# Nanobody variants against a glutaredoxin domain-containing protein

The target is a glutaredoxin domain-containing protein from a Thorarchaeota archaeon.

Target sequence: MPIGQPFQNLYQQRSSQILQPIRRENVAAVARTEIYTAPECPHSKALKEFLNENKIPYDEKCVLTSPETLGELKEVSGQMAVPVTVIEGEAFVGFDRRAQRRIKRKLGV

Starting nanobody (both chains are numbered sequentially): DVQLQASGGGSVQAGGSLRLSCVASQNIDNDYMVGWYRQVPGSQRERVALILAELIFYAGSVEGRFTISRDNAKNSIYLQMNNLKPEDSAVYYCRAIESDDYWGQGTQVTVSS

Here is the predicted structure of the unmutated complex.
């Protein structure tokens, strides 16, 4: 990917639009958002697409990786369902229309 | 405490089919992630097929040939194995996970060429 003028222009536009809230919140957002997913899960894919489109950094944990990850899923959400989004210690189960609204509100997007 | 009893293994020629069954000693509902794993001597157990709620996962090596299902009314988990290959030979273990992690005793599948 070239490092020339078009690339710098994109950075300048993004920086000027989001400069103040991004500096502090970029560090906090990485620490704040975790998702629990499974492969071949349409709602897990939709969740990741939504987070990526809104430039929300996240830590992804696949529940098929280990029993420990599956145990974490149950501990944070109280159920054996994916996806689960955890933001500032609050768990949002699924990614249906209601869950999407709640997640958007929590994230301020 | 859940106890899992696996059965249905045996010897079969390549291209053949087997159906594995796993019966739980108590009710296992959709709050349990259930599945089948297999192990060849000297290797770690590998995931074959899992059900988490309404989601089903298959290992790439068995996709299209194996079908996992569950019948909650019978507290049972099944693995239909079609078009078997010698590399499918292993001990197959059923597993059920909710708050605790439960394993069946295993059933041997041997596929000869």
């Amino acid at each position: 990917m070239p490092i020339g003028q078009p690339f710098q222009n994109l950075y300048q536009q993004r920086s000027s639009q989001i400069l103040q809230p991004i500096r502090r919140e970029n560090v906090a957002a990485v620490a704040r958002t975790e998702i629990y997913t499974a492969p071949e899960c349409p709602h897990s894919k939709a969740l990741k697409e939504f987070l990526n489109e809104n430039k929300i950094p996240y830590d992804e944990k696949c529940v098929l990786t280990s029993p420990e990850t599956l145990g974490e899923l149950k501990e944070v959400s109280g159920q054996m369902a994916v996806p689960v989004t955890v933001i500032e210690g609050e768990a949002f189960v699924g990614f249906d229309r209601r869950a999407q609204r709640r997640i958007k509100r929590k994230l301020g997007v | 405490d859940v106890q899992l009893q696996a059965s249905g293994g045996g010897s079969v020629q390549a291209g053949g089919s087997l159906r594995l069954s796993c019966v739980a000693s108590q009710n296992i509902d959709n709050d349990y992630m259930v599945g089948w794993y297999r192990q060849v001597p000297g290797s770690q157990r590998e995931r074959v097929a899992l059900i988490l709620a309404e989601l089903i996962f298959y290992a790439g090596s068995v996709e299209g040939r194996f079908t996992i299902s569950r019948d909650n009314a019978k507290n049972s988990i099944y693995l239909q194995m079609n078009n078997l290959k010698p590399e499918d030979s292993a001990v197959y273990y059923c597993r059920a996970i909710e708050s605790d992690d439960y394993w069946g005793q295993g059933t041997q599948v041997t596929v000869s060429s």

All structures and binding outcomes here are computed predictions, not laboratory measurements.

## Variant 1

Would changing binder leucine 52 to valine and leucine 55 to phenylalanine hurt binding?

Prediction: Yes, it is expected to hurt. Neither design has a reliable pose, so contacts cannot explain this CDR2 result. The starting nanobody remains the current lead.

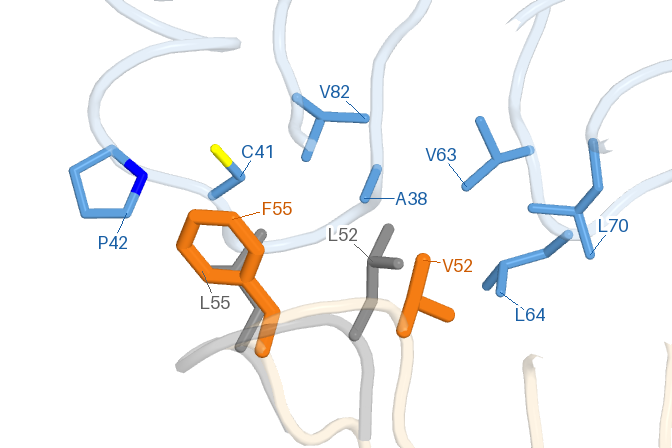
Leucine 52 to valine and leucine 55 to phenylalanine, old side chains gray and new orange, with target residues including Cys41 and Val82 blue. These views use one predicted model apiece and draw its polar contacts as dashes; the discussion ignores those that don't recur across predictions.

## Variant 2

How does the binder compare after changing serine 99 to arginine?

Prediction: It should bind about as before. Adding positive charge to CDR3 leaves the pose uncertain, and serine stays.

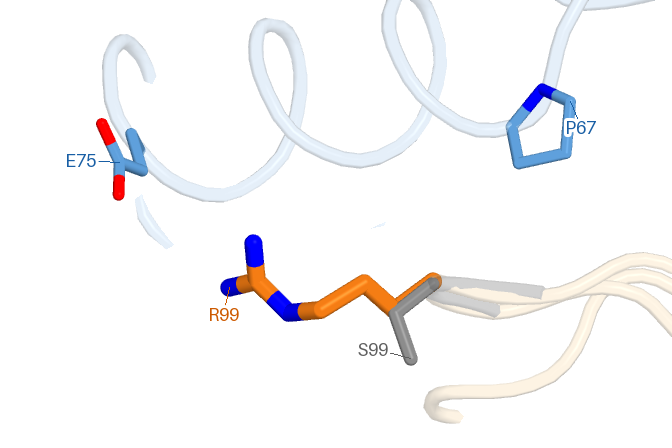
Serine 99 to arginine, old binder overlaid on the new pose, with target Pro67 and Glu75.

## Variant 3

Would the binder lose grip on changing isoleucine 97 to leucine and glutamate 98 to glycine?

Prediction: No, its modelled grip tightens greatly. A credible pose emerges, with binder Leu97 against target Leu64, Ser66, Pro67 and Leu70, and binder Gly98 grazing the last two. Leucine may fit this largely nonpolar patch better, and removing glutamate's charge may help. Both mutations carry forward.

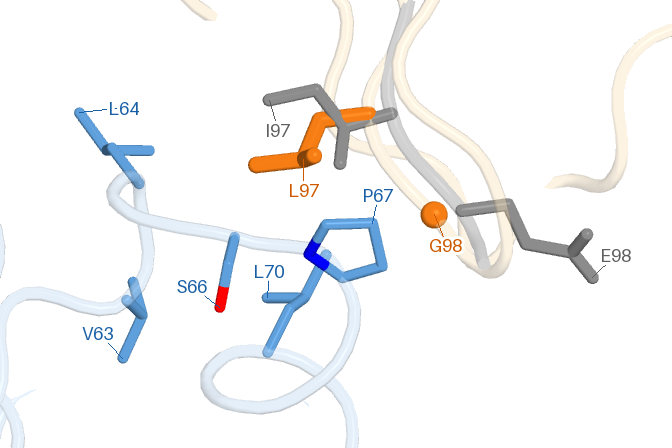
Isoleucine 97 to leucine and glutamate 98 to glycine, old binder overlaid, with target Leu64, Pro67 and Leu70.

## Variant 4

Would methionine 33 to isoleucine, arginine 95 to isoleucine and glycine 98 to methionine hurt the binder's grip?

Prediction: Yes, computed binding weakens sharply, and the pose becomes uncertain. In the current lead, binder Met33 rests against target Leu64, whose backbone hydrogen-bonds with binder Arg95. Isoleucine's side chain cannot supply that bond, though any of the three mutations could contribute.

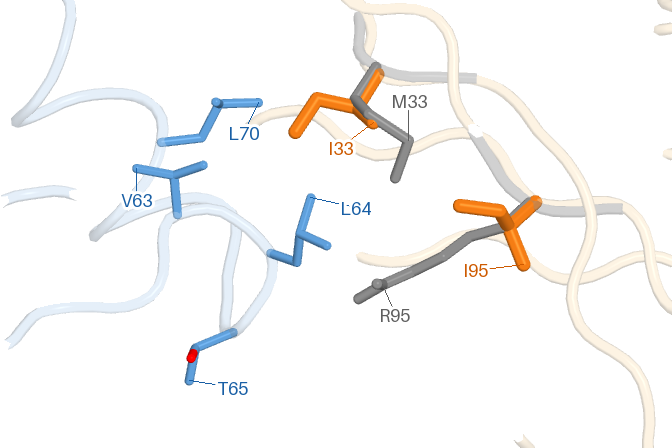
Methionine 33 to isoleucine and arginine 95 to isoleucine, overlaid on the earlier pose, with target Leu64 and Leu70.

## Variant 5

Does methionine 33 to isoleucine alone make a stronger binder?

Prediction: Yes, it should be much stronger, and it becomes the current lead. In CDR1, Ile33 keeps contact with target Leu64 and adds Leu70, suggesting that its branched shape suits these leucines. Binder Leu97 loses target Leu70, while binder Asp31 trades its salt bridge with target Lys74 for a backbone hydrogen bond. Variant 4's loss therefore probably involves its other mutations.

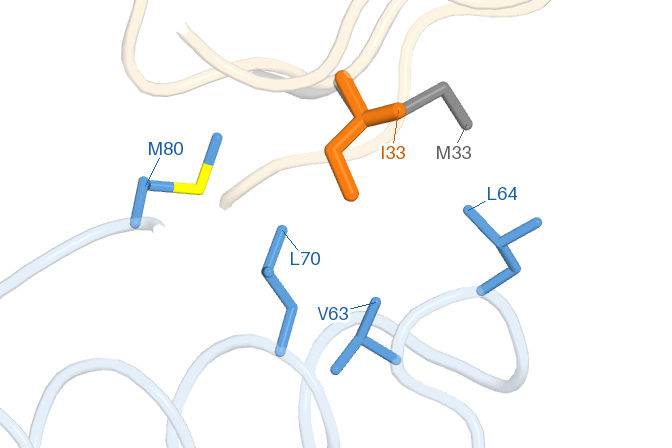
Methionine 33 to isoleucine, with target Val63, Leu64, Leu70 and Met80.

## Variant 6

Do isoleucine 33 to proline, leucine 50 to lysine and serine 99 to tyrosine reduce the binder's hold?

Prediction: Yes, the expected hold drops greatly, with no dependable pose. Binder Ile33 and Leu50 both lie against target Leu64 in the current lead. Proline may distort the backbone, and lysine would bring charge to a nonpolar contact.

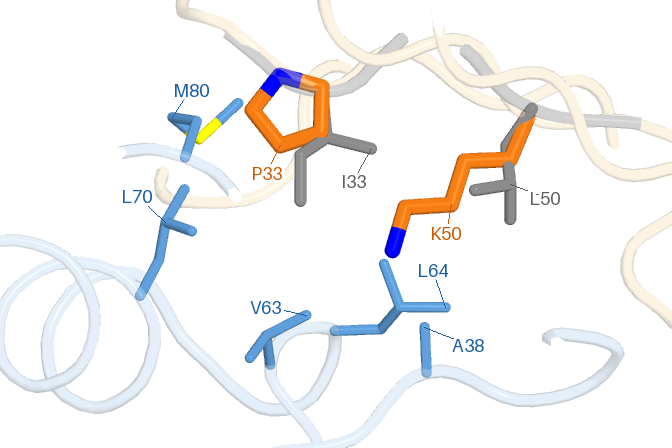
Isoleucine 33 to proline and leucine 50 to lysine, overlaid on the earlier pose, with target Leu64 and Leu70.

## Variant 7

Would leucine 97 to aspartate hurt how the binder sticks?

Prediction: Yes, it is predicted to hurt badly, leaving no trustworthy pose. Short, charged aspartate is probably a poor substitute for leucine against target Leu64, Ser66 and Pro67.

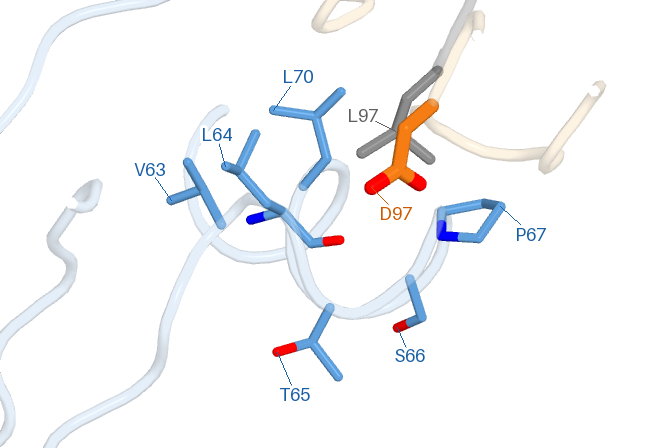
Leucine 97 to aspartate, overlaid on the earlier pose, with target Leu64, Ser66 and Pro67.

## Variant 8

How does changing binder serine 99 to threonine affect binding?

Prediction: It should bind much like the current lead, which is retained. Either residue only brushes target Pro67, so the extra methyl group seems to add little.

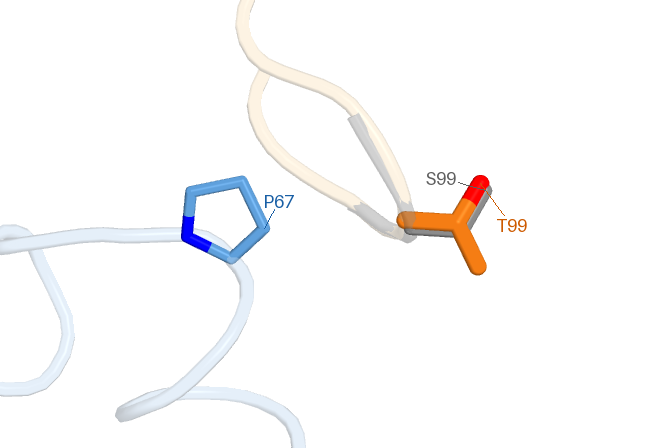
Serine 99 to threonine, with target Pro67.

## Variant 9

Would the binder lose grip with tyrosine 32 to arginine, leucine 97 to methionine and serine 99 to glycine?

Prediction: Yes, its modelled grip loosens greatly, and its placement becomes doubtful. Binder Tyr32 and Ser99 only skim target Met80 and Pro67, respectively, so replacing the closely packed Leu97 is a plausible but unproven cause.

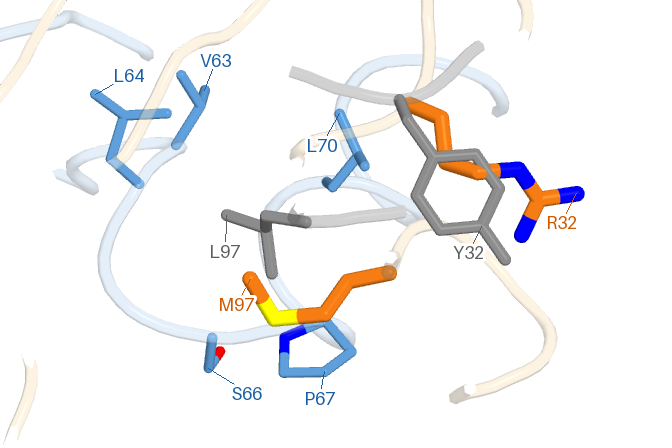
Leucine 97 to methionine and tyrosine 32 to arginine, with target Leu64 and Pro67.

## Variant 10

Would leucine 97 to valine hurt the binder's grip?

Prediction: Yes, computed binding falls steeply, and no clear pose remains. Valine is nonpolar but shorter, and may not span target Leu64, Ser66 and Pro67. Hydrophobicity alone appears insufficient here.

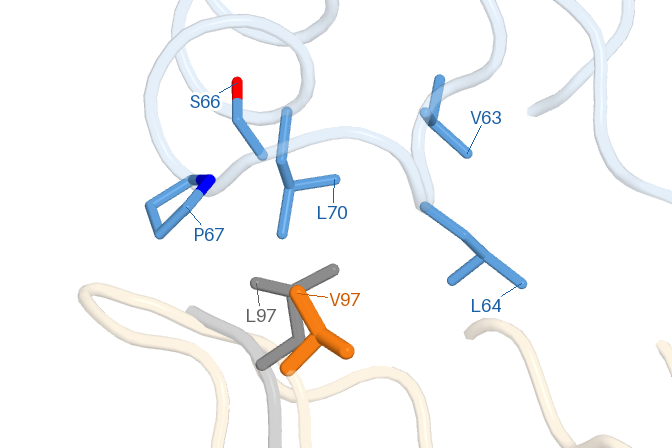
Leucine 97 to valine, with target Leu64, Ser66 and Pro67.

## Variant 11

Does leucine 52 to serine make a stronger binder?

Prediction: No, it should be far weaker, with an uncertain pose. In the current lead, this CDR2 leucine nestles against target Met80 and Val82. Small, polar serine probably cannot cover those greasy side chains.

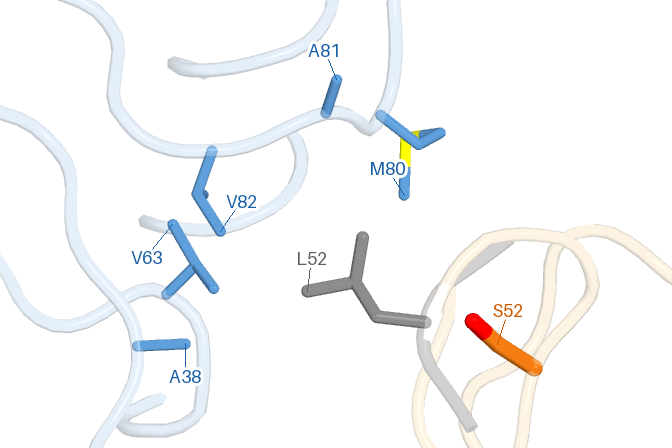
Leucine 52 to serine, with target Met80 and Val82.

## Variant 12

Do asparagine 30 to threonine, leucine 55 to phenylalanine and glycine 98 to aspartate reduce the binder's hold?

Prediction: Yes, the expected hold is greatly reduced, although binder Asp98 gains a salt bridge with target Lys74. Binder residue 30 still grazes target Met80, residue 55 shifts its light contact from target Val82 to Met80, and binder Leu97 loses target Ser66. The new charge pair may not repay the disturbed packing.

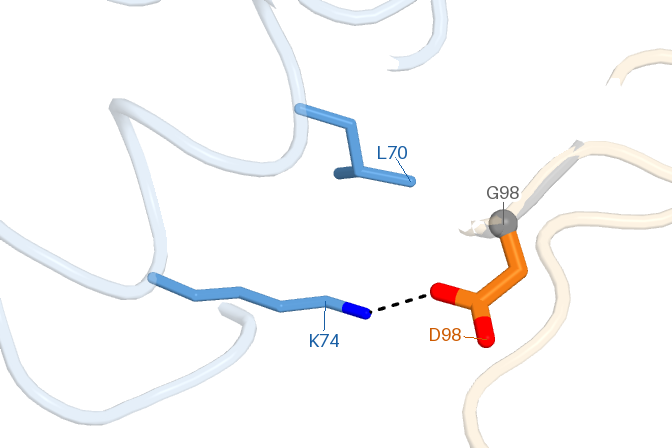
Glycine 98 to aspartate, with target Leu70 and Lys74.

## Variant 13

Would phenylalanine 57 to serine, leucine 97 to isoleucine and glycine 98 to methionine hurt how the binder sticks?

Prediction: Yes, they are predicted to hurt severely, leaving no reliable pose. Serine removes the ring that lies against target Glu40, Cys41 and Val82, while the other mutations replace both residues gained in variant 3. Either region could account for the loss.

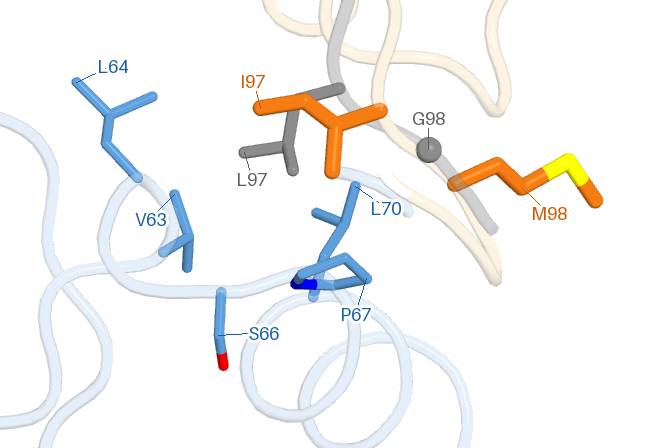
Leucine 97 to isoleucine and glycine 98 to methionine, with target Leu64, Pro67 and Leu70.

## Variant 14

How does the binder compare after leucine 52 to glutamate, alanine 53 to serine and arginine 95 to threonine?

Prediction: It should bind far more weakly, and its placement is unclear. Two nonpolar residues against target Met80 become charged or polar, and threonine is probably too short to keep arginine's hydrogen bond to target Leu64.

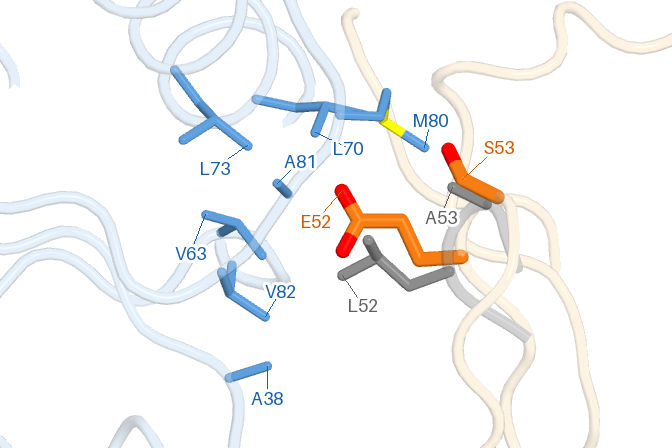
Leucine 52 to glutamate and alanine 53 to serine, overlaid on the earlier pose, with target Met80 and Val82.

## Variant 15

Would the binder lose grip with tyrosine 58 to arginine?

Prediction: Yes, its modelled grip loosens sharply. Like tyrosine, arginine only skims target Glu40, forming no salt bridge. The cost may be indirect: binder Asp31 loses its hydrogen bond to target Lys74, and binder Arg47 its contact with target Leu64.

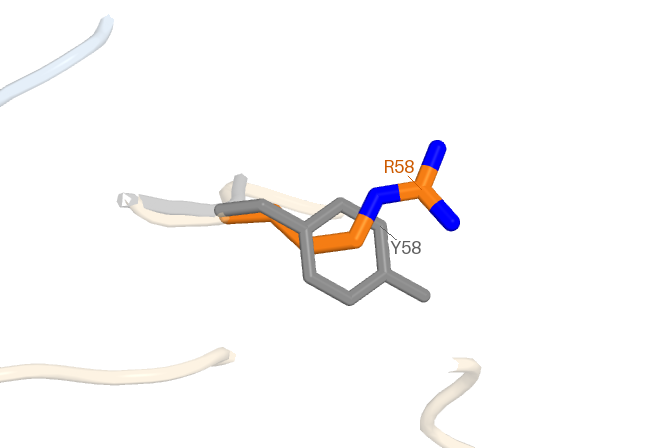
Tyrosine 58 to arginine, with no target residue near enough to draw.

## Variant 16

Would tyrosine 32 to asparagine and leucine 97 to arginine hurt the binder's grip?

Prediction: Yes, computed binding is far weaker, without a convincing pose. Arginine's charge probably suits target Leu64 and Pro67 poorly, though losing the tyrosine beside target Met80 may also matter.

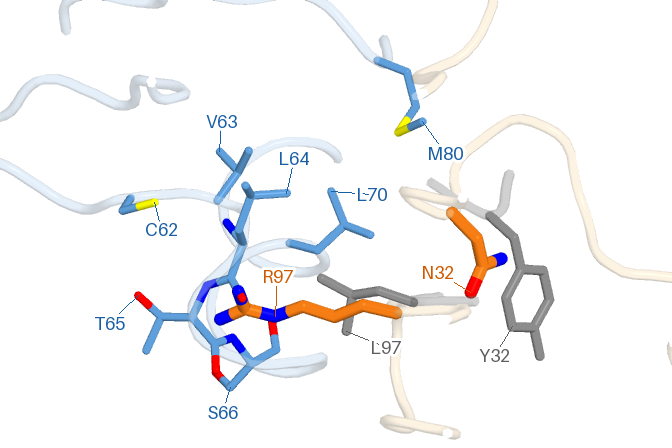
Leucine 97 to arginine and tyrosine 32 to asparagine, overlaid on the earlier pose, with target Leu64 and Met80.

## Variant 17

Do leucine 55 to arginine, arginine 95 to tryptophan and leucine 97 to valine make a stronger binder?

Prediction: No, it should be much weaker, and its pose is unresolved. Binder Val97 is already costly alone. The other mutations put charge near target Val82 and remove the arginine bonded to target Leu64, possibly adding harm.

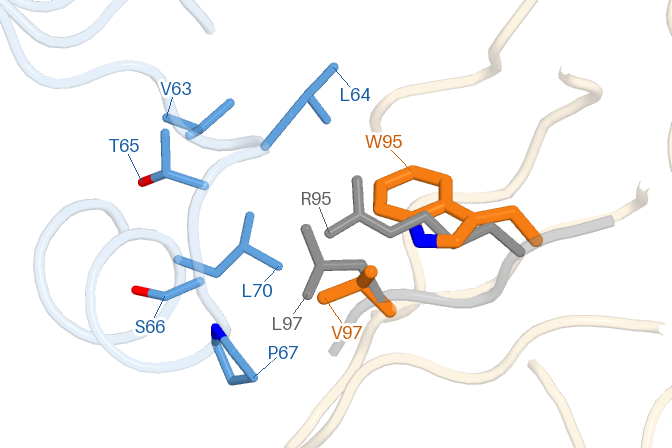
Leucine 97 to valine and arginine 95 to tryptophan, with target Leu64 and Pro67.

## Variant 18

Do leucine 52 to isoleucine, phenylalanine 57 to isoleucine and aspartate 100 to glycine reduce the binder's hold?

Prediction: No, the expected hold becomes firmer, and all three enter the current lead. Binder Ile52 only lightly touches target Ala38, Met80 and Val82. Binder Ile57 keeps target Glu40 and Cys41 but loses Val82, and binder residue 100 still brushes target Pro67. Binder Leu55 gains target Cys41, while binder Arg47 loses target Leu64. CDR2 may settle better around Cys41, but these mixed changes do not clearly explain the gain.

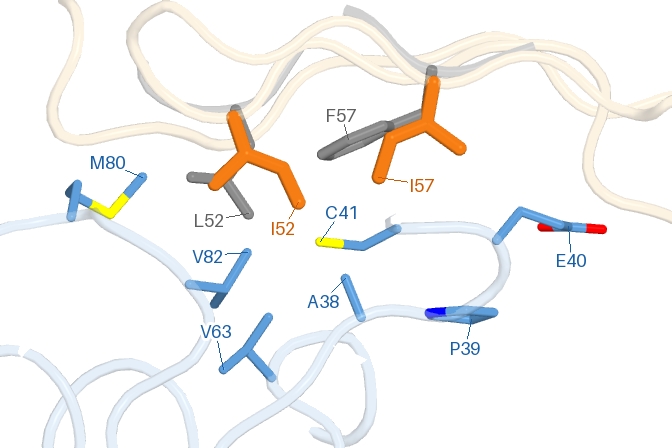
Phenylalanine 57 to isoleucine and leucine 52 to isoleucine, with target Glu40, Cys41, Met80 and Val82.

## Variant 19

Would leucine 97 to tryptophan hurt how the binder sticks?

Prediction: Yes, it is predicted to hurt greatly. Tryptophan keeps leucine's partners and adds target Thr65, but its bulk may displace the binder. Binder Arg95 loses its hydrogen bond, and binder Ile57 and Asp101 lose target Cys41 and Pro67, respectively.

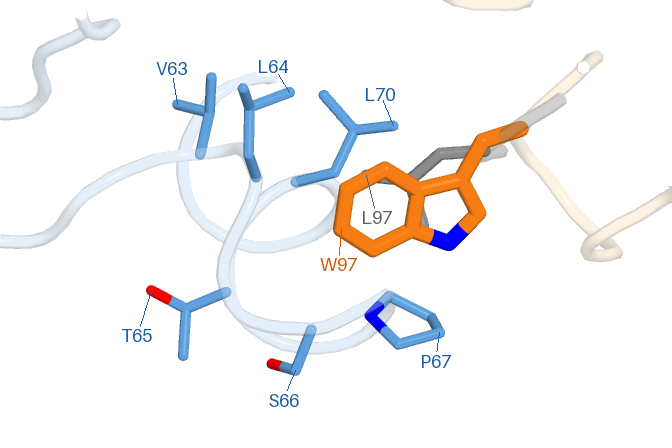
Leucine 97 to tryptophan, with target Leu64, Thr65, Ser66 and Pro67.

## Which design comes out best?

Variant 18 is best, with far stronger predicted binding than the start. It carries the new residues Ile33, Ile52, Ile57, Leu97, Gly98 and Gly100.

Final sequence: DVQLQASGGGSVQAGGSLRLSCVASQNIDNDYIVGWYRQVPGSQRERVALIIAELIIYAGSVEGRFTISRDNAKNSIYLQMNNLKPEDSAVYYCRALGSGDYWGQGTQVTVSS

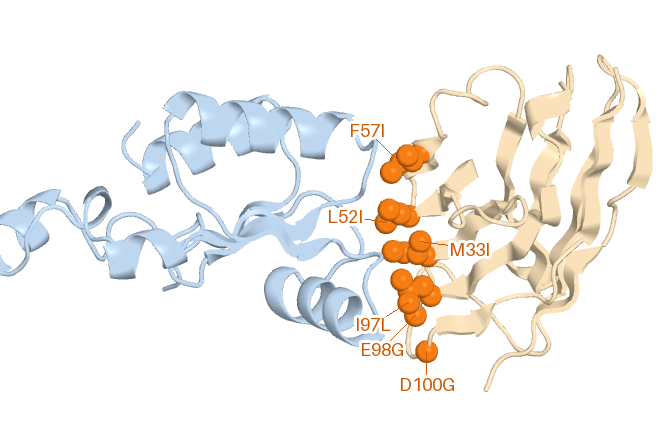
The final complex, target pale blue and binder pale orange, with side chains that differ from the start as orange spheres.

## What does this target want from a binder?

The predictions favor closely fitted nonpolar side chains around target Leu64, Pro67 and Leu70. On the binder, that means isoleucine at 33 and leucine at 97, supported by Leu50 and probably a small Gly98. Binder Arg95 and Asp31 add hydrogen bonds to target Leu64 and Lys74, and framework Arg47 forms a salt bridge with target Glu40.

They also favor nonpolar binder residues at 52, 53, 55 and 57, facing the target surface around Cys41, Met80 and Val82. Binder position 99 appears tolerant.

They disfavor every tested replacement of binder Leu97, polar residues at 52 and arginine at 58. Replacing binder Arg95 or Gly98 also looks risky, although that evidence comes only from combined mutations.